Q: The target is a transcriptional repressor from Oceanidesulfovibrio.

Target sequence: MNTRDHTPHDLLADAGIEDTPLRHLVVRLLAEADRPLAALDILERVRREQSINKVSLYRILDLLVEHGLVRRLSSPAPPDRAFRYCLPGGGKPHHCHFYCTRCRRMECLDCSEAPALLERLAGERGLVVMSSDIRLDGLCEECARETAPQVREAN

Starting minibinder: PTKEERRAQRYRETKAYAQKMSLRDAELDLEYLKKQIEGYRQILEAAARGEAGGLTEEDVRFYQEEYEEFLDMKATTEEVIREKKQ

Backbone model:
């Protein structure tokens, strides 16, 4: 995507969605986030600025996903609780995310090299890859440090 | 806060929010609530039968709390809809 798609108004307009104050706020918060957010995290952030009930937020998120502006990412946890939402910056067709199985946080990864491998593998079967969504499941740095065998400092 | 205090606050917040909606928007919220409540009910019933493999006790507790919250919101939204139709 180019610079004209950076504002919440432009993002909503390009997706064919009416720009309302609440939709604008949700899009802004997702654009500013440094990682995919769960619905309850989004709810908490919206409530710092204005009143909203959970149903209205869920309806907005469904609308944004339906129009392709926001991606709904699953995790290994049960689907209804586990969804995370992100604004795929720049309209890129390939997305990579990391999920920590211990703390259940999700992070964005730069995976610019991985799509070429996946496209080659799919191409060996005559498949044409239009986009990809790659999720890595494991332990984040902090959780891996707490799990790994450690040298004791005393004694 | 106590469970009763949390429910009382939820009632006040839901009612105030629903009162600001048009009748049409409140009816759309009610239909969404009904759909979500049915989904949570099915998950919780499967868990009670031991058929929801992969759910931890914490996951089940989360769905139970969501289910109870949405039931409260549904009842309050229905109350407001009745008031709007009077």
């Amino acid at each position: 995507m180019n610079t004209r798609d950076h504002t919440p108004h432009d993002l909503l307009a390009d997706a064919g969605i009416e720009d309302t104050p609440l939709r604008h706020l949700v899009v802004r918060l997702l654009a500013e986030a440094d990682r995919p957010l769960a619905a309850l995290d989004i709810l908490e952030r919206v409530r710092r600025e204005q009143s909203i009930n959970k149903v209205s937020l869920y309806r907005i998120l469904d609308l944004l996903v339906e129009h392709g502006l926001v991606r709904r990412l699953s995790s290994p946890a049960p689907p209804d609780r586990a969804f995370r939402y992100c604004l795929p910056g720049g309209g890129k067709p390939h997305h990579c995310h990391f999920y920590c199985t211990r703390c259940r946080r999700m992070e964005c990864l730069d995976c610019s090299e991985a799509p070429a491998l996946l496209e080659r593998l799919a191409g060996e079967r005559g498949l044409v890859v239009m986009s990809s969504d790659i999720r890595l499941d494991g332990l984040c740095e902090e959780c891996a440090r707490e799990t790994a065998p450690q040298v004791r400092e005393a004694n | 806060p106590t469970k009763e205090e949390r429910r009382a606050q939820r009632y006040r917040e839901t009612k105030a929010y629903a009162q600001k909606m048009s009748l049409r928007d409140a009816e759309l919220d009610l239909e969404y609530l009904k759909k979500q409540i049915e989904g949570y009910r099915q998950i919780l019933e499967a868990a009670a039968r031991g058929e929801a493999g992969g759910l931890t006790e914490e996951d089940v507790r989360f769905y139970q709390e969501e289910y109870e919250e949405f039931l409260d919101m549904k009842a309050t939204t229905e109350e407001v809809i009745r008031e709007k139709k009077q």

All structures and effects on binding here are computed, not measured.

The first round makes Y32F, F62P and T77Y in the binder. Tyr32 lies against target Val55, Tyr58 and Arg59 and hydrogen-bonds to target Asp62, Phe62 touches target Leu40, and Thr77 has no steady partner. Which direction does binding move?

A: Upward, in the prediction, so all three replacements carry forward. Phe32, on helix 2, loses the hydrogen bond but rests against target Tyr58, Arg59 and Asp62. On helix 3, Pro62 makes no lasting contact, while Tyr77 hydrogen-bonds to target Asn53. Binder Tyr17 also gains contact with target Ser51. The longer reach of Tyr77 may help, though no replacement is isolated.

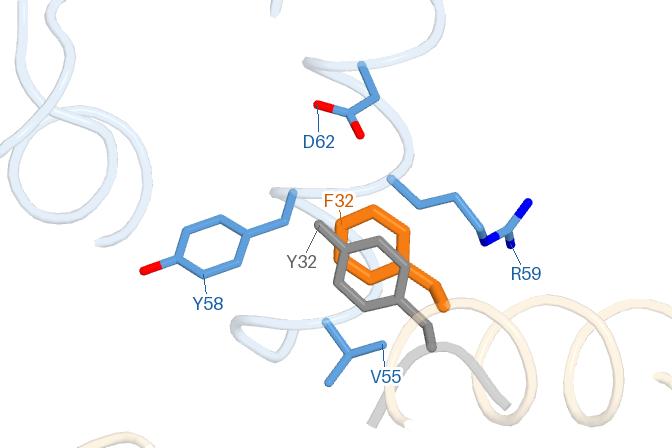
Y32F beside target Val55, Tyr58, Arg59 and Asp62, with the old side chain gray, the new one orange and target residues blue. In every panel, a dashed line is a polar contact in that particular model; the discussion ignores those that don't recur across predictions.

Q: Next come L33V on helix 2 and D59I on helix 3. Leu33 touches target Val55, and binder Asp59 touches target Pro78. Should this variant bind worse than the best design so far?

A: Yes, it is predicted to be far worse. The binder shifts, with Val33 only grazing target Val55 and Ile59 grazing target Arg104. Binder Ile43 picks up target Pro79 and Arg81, but Tyr17 loses target Ser51 and Ile52, and Leu28 loses target Arg59. Those losses probably outweigh the gains.

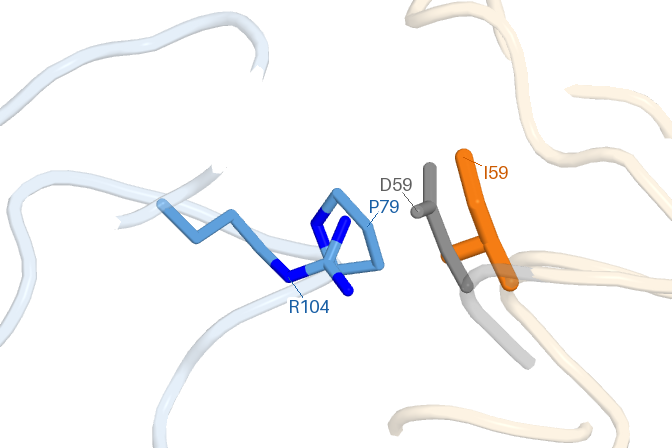
D59I near target Pro79 and Arg104, with the old binder overlaid on the new pose.

Q: Binder Met21, in a loop, brushes target Ser56 and Arg59. Leu28 rests on target Arg59, and Phe70 on target Lys54 and Tyr58. Good or bad for binding: M21L, L28I and F70R?

A: Very bad, by prediction, with no reliable placement on the target. Trading an aromatic ring for a positive charge beside target Lys54 is a plausible cause, although the other replacements may contribute.

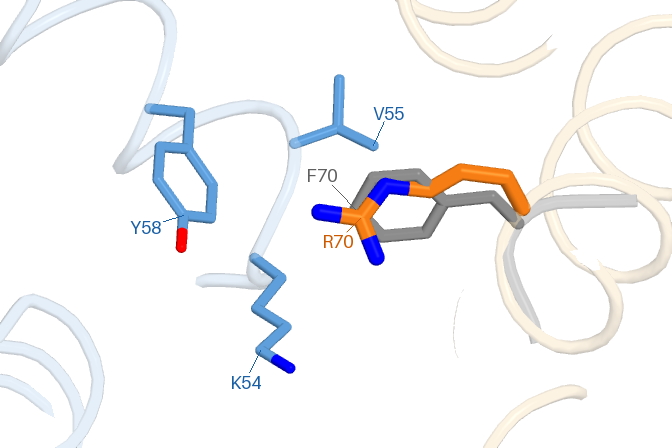
F70R with target Lys54, Val55 and Tyr58.

Q: Met73, on binder helix 3, sits against target Asn53 and Val55. In what direction, if any, would M73H move binding?

A: Predicted binding moves downward. His73 keeps the contact with target Val55 but loses Asn53. In these surroundings, a rigid ring may fit less easily than flexible methionine.

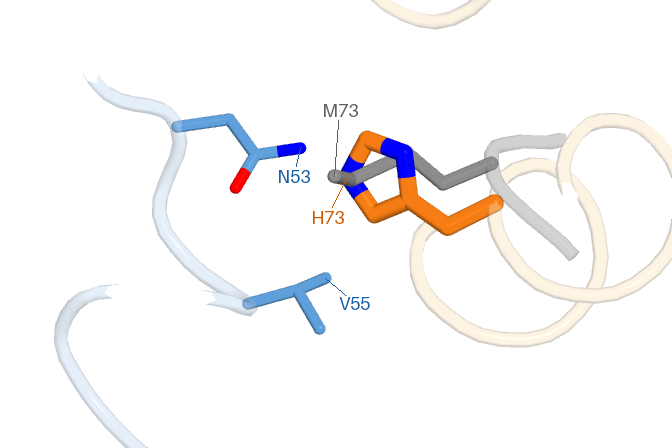
M73H with target Asn53 and Val55.

Q: Binder Phe32 meets target Tyr58, Arg59 and Asp62, Gln36 has no steady partner, and Tyr77 hydrogen-bonds to target Asn53. Can you tell me whether F32K, Q36L and Y77W together improve or worsen binding?

A: They are expected to worsen it greatly, and no dependable complex emerges. Lysine at 32 removes a broad packing surface and brings positive charge near target Arg59, which could explain the loss. The round cannot judge each replacement separately.

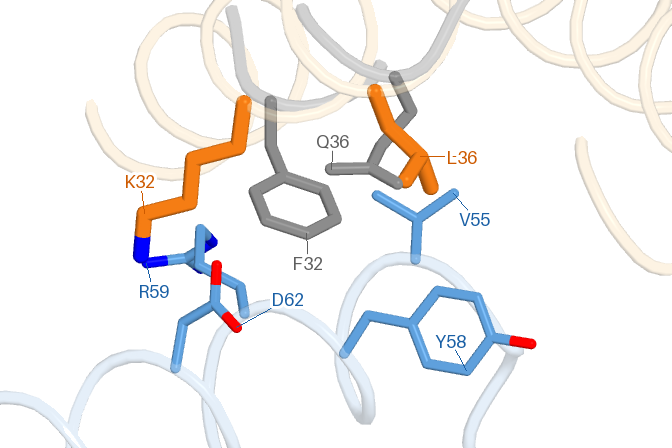
F32K and Q36L overlaid on the earlier pose, with target Val55, Tyr58, Arg59 and Asp62.

Q: On binder helix 2, Leu28 touches target Arg59 and Leu33 touches target Val55. Which direction does binding move with L28V and L33F?

A: Steeply downward in the prediction, leaving the binder's position uncertain. Valine may be too short to reach the arginine, or phenylalanine too bulky beside target Val55.

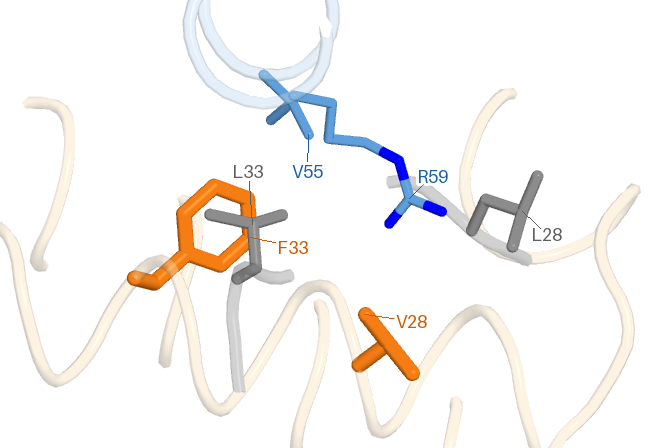
L33F and L28V with target Val55 and Arg59.

Q: L28M alone replaces that same leucine lying against target Arg59. Should this variant bind worse than the best design so far?

A: No, it is predicted to bind about the same, and Leu28 stays. Met28 still leans on target Arg59, and binder Tyr63 gains a hydrogen bond to target Arg81. Either nonpolar side chain seems able to cover the arginine's carbon stem.

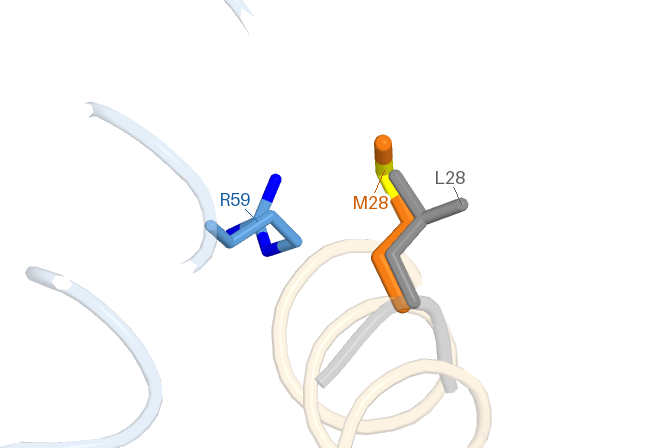
L28M with target Arg59.

Q: Good or bad for binding: L33H, replacing the binder leucine that contacts target Val55?

A: Bad, by a large computed margin, with no convincing bound arrangement. This single replacement shows that position 33 is sensitive. Valine's side chain offers no hydrogen-bond partner, so a bulky polar ring probably suits it poorly.

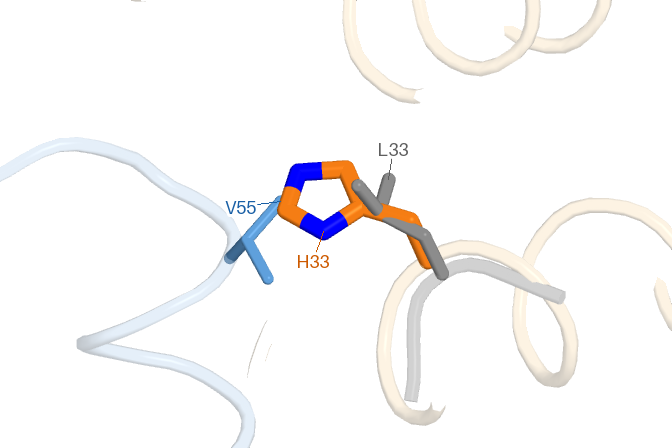
L33H overlaid on the earlier pose, with target Val55.

Q: Asp29, on binder helix 2, touches target Val55, hydrogen-bonds to target Ser56 and forms a salt bridge with target Arg59. Phe70, on helix 3, covers target Lys54 and Tyr58. In what direction, if any, would D29F with F70Q move binding?

A: Far downward, according to the prediction, which cannot place the binder reliably. One replacement removes a charge pair and a hydrogen-bond acceptor, and the other an aromatic surface. Either could be responsible.

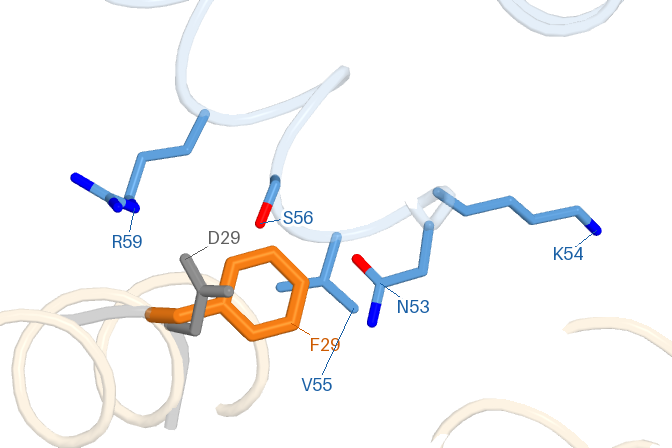
D29F overlaid on the earlier pose, with target Asn53, Lys54, Val55, Ser56 and Arg59.

Q: Binder Asp29 and Phe32 both meet target Arg59 and its neighbors, while Glu66, on helix 3, pairs with target Lys54 and hydrogen-bonds to target Tyr58. Do D29S, F32D and E66W improve or worsen binding?

A: They sharply worsen predicted binding, and the new contacts cannot be trusted. Giving up two salt bridges and a ring together probably removes too much of the interface.

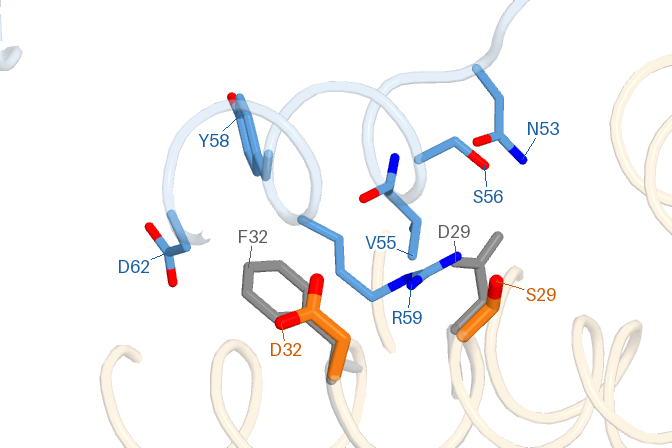
D29S and F32D overlaid on the earlier pose, with target Asn53, Val55, Ser56, Tyr58, Arg59 and Asp62.

Q: Gln36, on binder helix 2, has no consistent contact with the target. Which direction does binding move with Q36L alone?

A: Upward, as modelled, and Leu36 joins the best design so far. It settles against target Tyr58, probably extending the nonpolar patch one helical turn from binder Phe32. The earlier loss with F32K and Y77W therefore concealed a useful replacement.

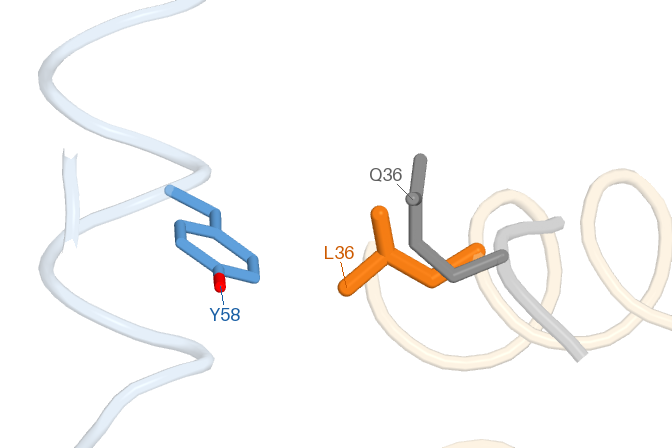
Q36L with target Tyr58.

Q: Tyr17, on binder helix 1, lies across target Ser51, Ile52, Asn53 and Ser56, hydrogen-bonding to the last. Leu36 touches target Tyr58, and binder Tyr40 has no steady partner. Should a variant with Y17H, L36H and Y40W bind worse?

A: Yes, much worse in the prediction, with no well-defined complex. Histidine has less reach than tyrosine and is more polar than leucine, so two contact patches may weaken at once.

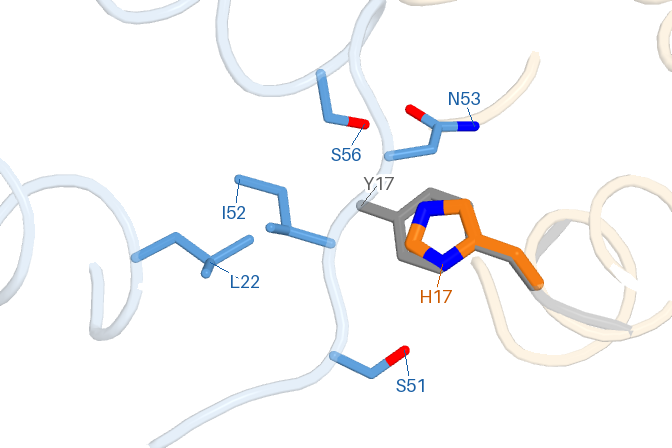
Y17H overlaid on the earlier pose, with target Leu22, Ser51, Ile52, Asn53 and Ser56.

Q: Binder Tyr17 covers the target's loop around Ile52, Phe32 meets target Tyr58, Arg59 and Asp62, and Glu66 engages target Lys54 and Tyr58. Good or bad: Y17K, F32I and E66Q?

A: Very bad for predicted binding, and where the binder sits is unclear. Two rings disappear, and the binder becomes more positive opposite target Lys54 and Arg59. Both effects may matter.

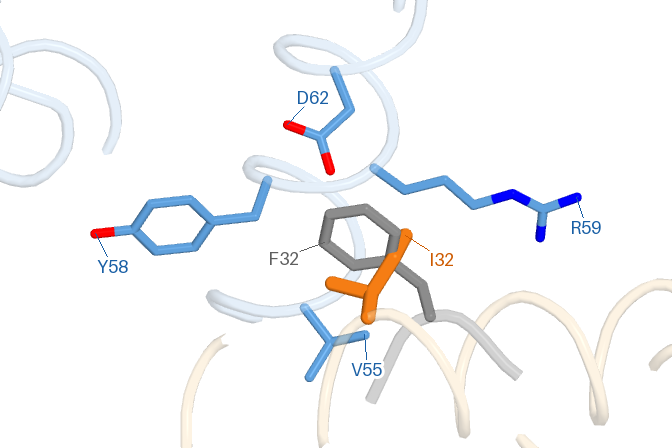
F32I with target Val55, Tyr58, Arg59 and Asp62.

Q: Binder Asp29 contacts target Val55, Ser56 and Arg59, whereas Ile43, further along helix 2, has no stable contact. In what direction, if any, would D29S with I43L move binding?

A: Downward, by prediction. Ser29 offers target Arg59 a hydrogen bond in place of the salt bridge, and Leu43 just brushes target Arg81. Binder Leu28 loses target Arg59, and Met73 loses target Asn53 and Val55. Neutral serine may anchor this region less well, though its effect is not isolated.

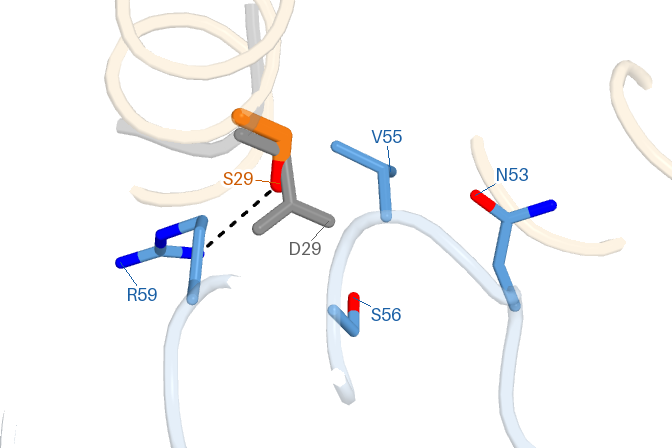
D29S with target Asn53, Val55, Ser56 and Arg59.

Q: On binder helix 3, Asp59 now touches target Pro79, Glu66 engages target Lys54 and Tyr58, and Phe70 rests on that tyrosine. Can you tell me whether D59F, E66Y and F70I improve or worsen binding?

A: They worsen modelled binding severely. Phe59 reaches target Arg81, but Tyr66 and Ile70 hold no steady contacts. Binder Leu36 loses target Tyr58, Tyr63 loses target Arg81, and Glu69 loses its salt bridge to target Lys54. The new contact apparently cannot compensate.

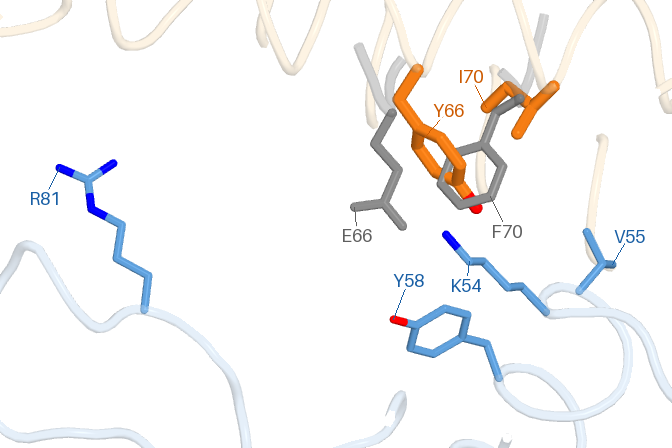
E66Y and F70I with target Lys54, Val55, Tyr58 and Arg81.

Q: Binder Asp29 and Glu66 pair with target Arg59 and Lys54 respectively, while Ile43 has no regular partner. Which direction does binding move with D29L, I43L and E66Q?

A: Sharply downward in the prediction, without a credible bound position. Leucine and glutamine roughly keep the sizes of the acids they replace, which suggests that the lost charges matter.

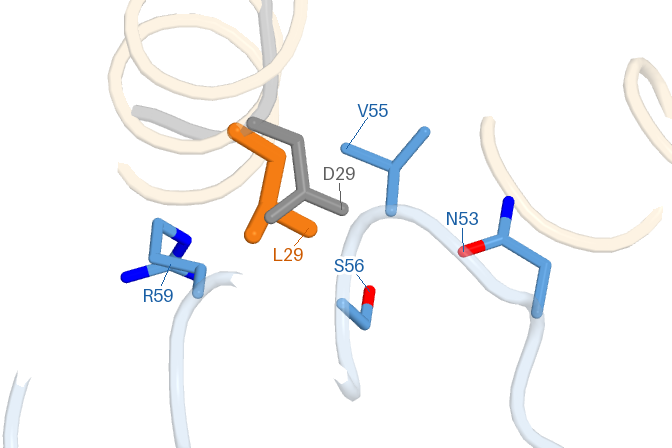
D29L overlaid on the earlier pose, with target Asn53, Val55, Ser56 and Arg59.

Q: Binder Leu33 and Met73 both touch target Val55, and Met73 also meets target Asn53. Should L33A with M73H bind worse than the best design so far?

A: No, it is predicted to bind better, and both replacements are kept. Ala33 and His73 both contact target Val55. His73 and binder Thr14 gain hydrogen bonds to target Asn53, while Tyr77 trades its hydrogen bond there for packing. Binder Glu66 loses its hydrogen bond to target Tyr58.

M73H alone is unfavorable in the earlier design, so alanine may make room for the ring. That remains an inference, since L33A never appears alone and Leu36 is now present too.

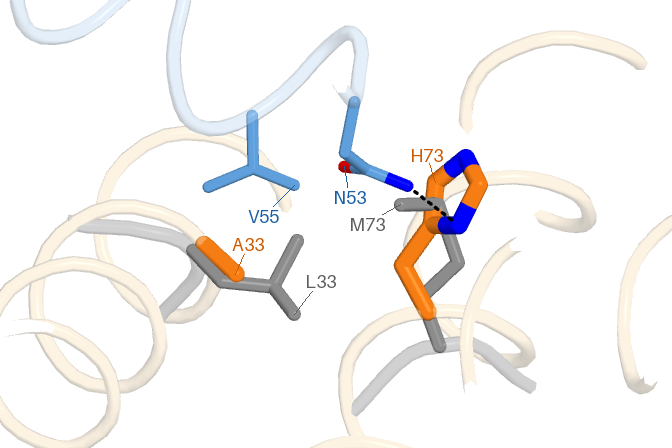
M73H and L33A with target Asn53 and Val55.

Q: Which design is best overall?

A: The one carrying Y32F, L33A, Q36L, F62P, M73H and T77Y. Its interface is confidently modelled, and its predicted binding is far better than the starting design's.

Final sequence: PTKEERRAQRYRETKAYAQKMSLRDAELDLEFAKKLIEGYRQILEAAARGEAGGLTEEDVRPYQEEYEEFLDHKATYEEVIREKKQ

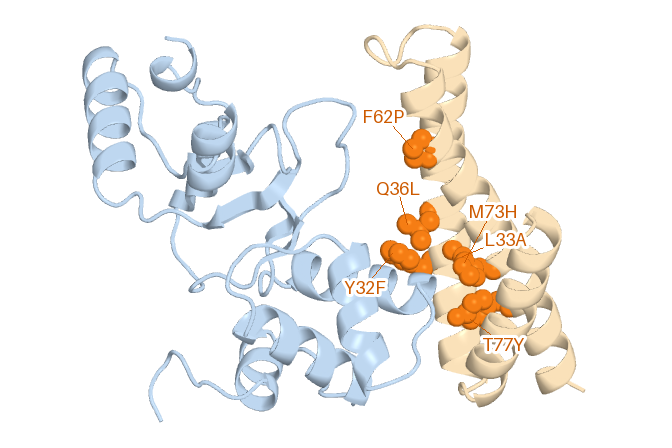
The whole final complex, with the target pale blue, the binder pale orange and side chains that differ from the start as orange spheres.

Q: What does this target want from a binder?

A: The predictions favor nonpolar cover for target Val55 and Tyr58, flanked by acids. Binder Phe32, Leu36 and Phe70 gather around the tyrosine, while Ala33, Phe70 and His73 meet the valine. Binder Asp29 pairs with target Arg59, and Glu66 and Glu69 pair with target Lys54. Leucine or methionine at binder position 28 can lie along the arginine.

They also favor rings and hydrogen-bonding groups at the target's loop. Binder Tyr17 spans target Ser51 to Asn53, and binder Thr14, His73 and Tyr77 converge on that asparagine. At the other edge, binder Leu55 and Tyr63 meet target Arg81.

They disfavor removing the acids at binder positions 29 and 66, replacing Tyr17, or losing the rings at 32 and 70, though that evidence comes from combined replacements. Bulky rings at 33 also fare poorly. Positions 33 and 73 are best chosen together, since His73 is favored only in the design that also has Ala33.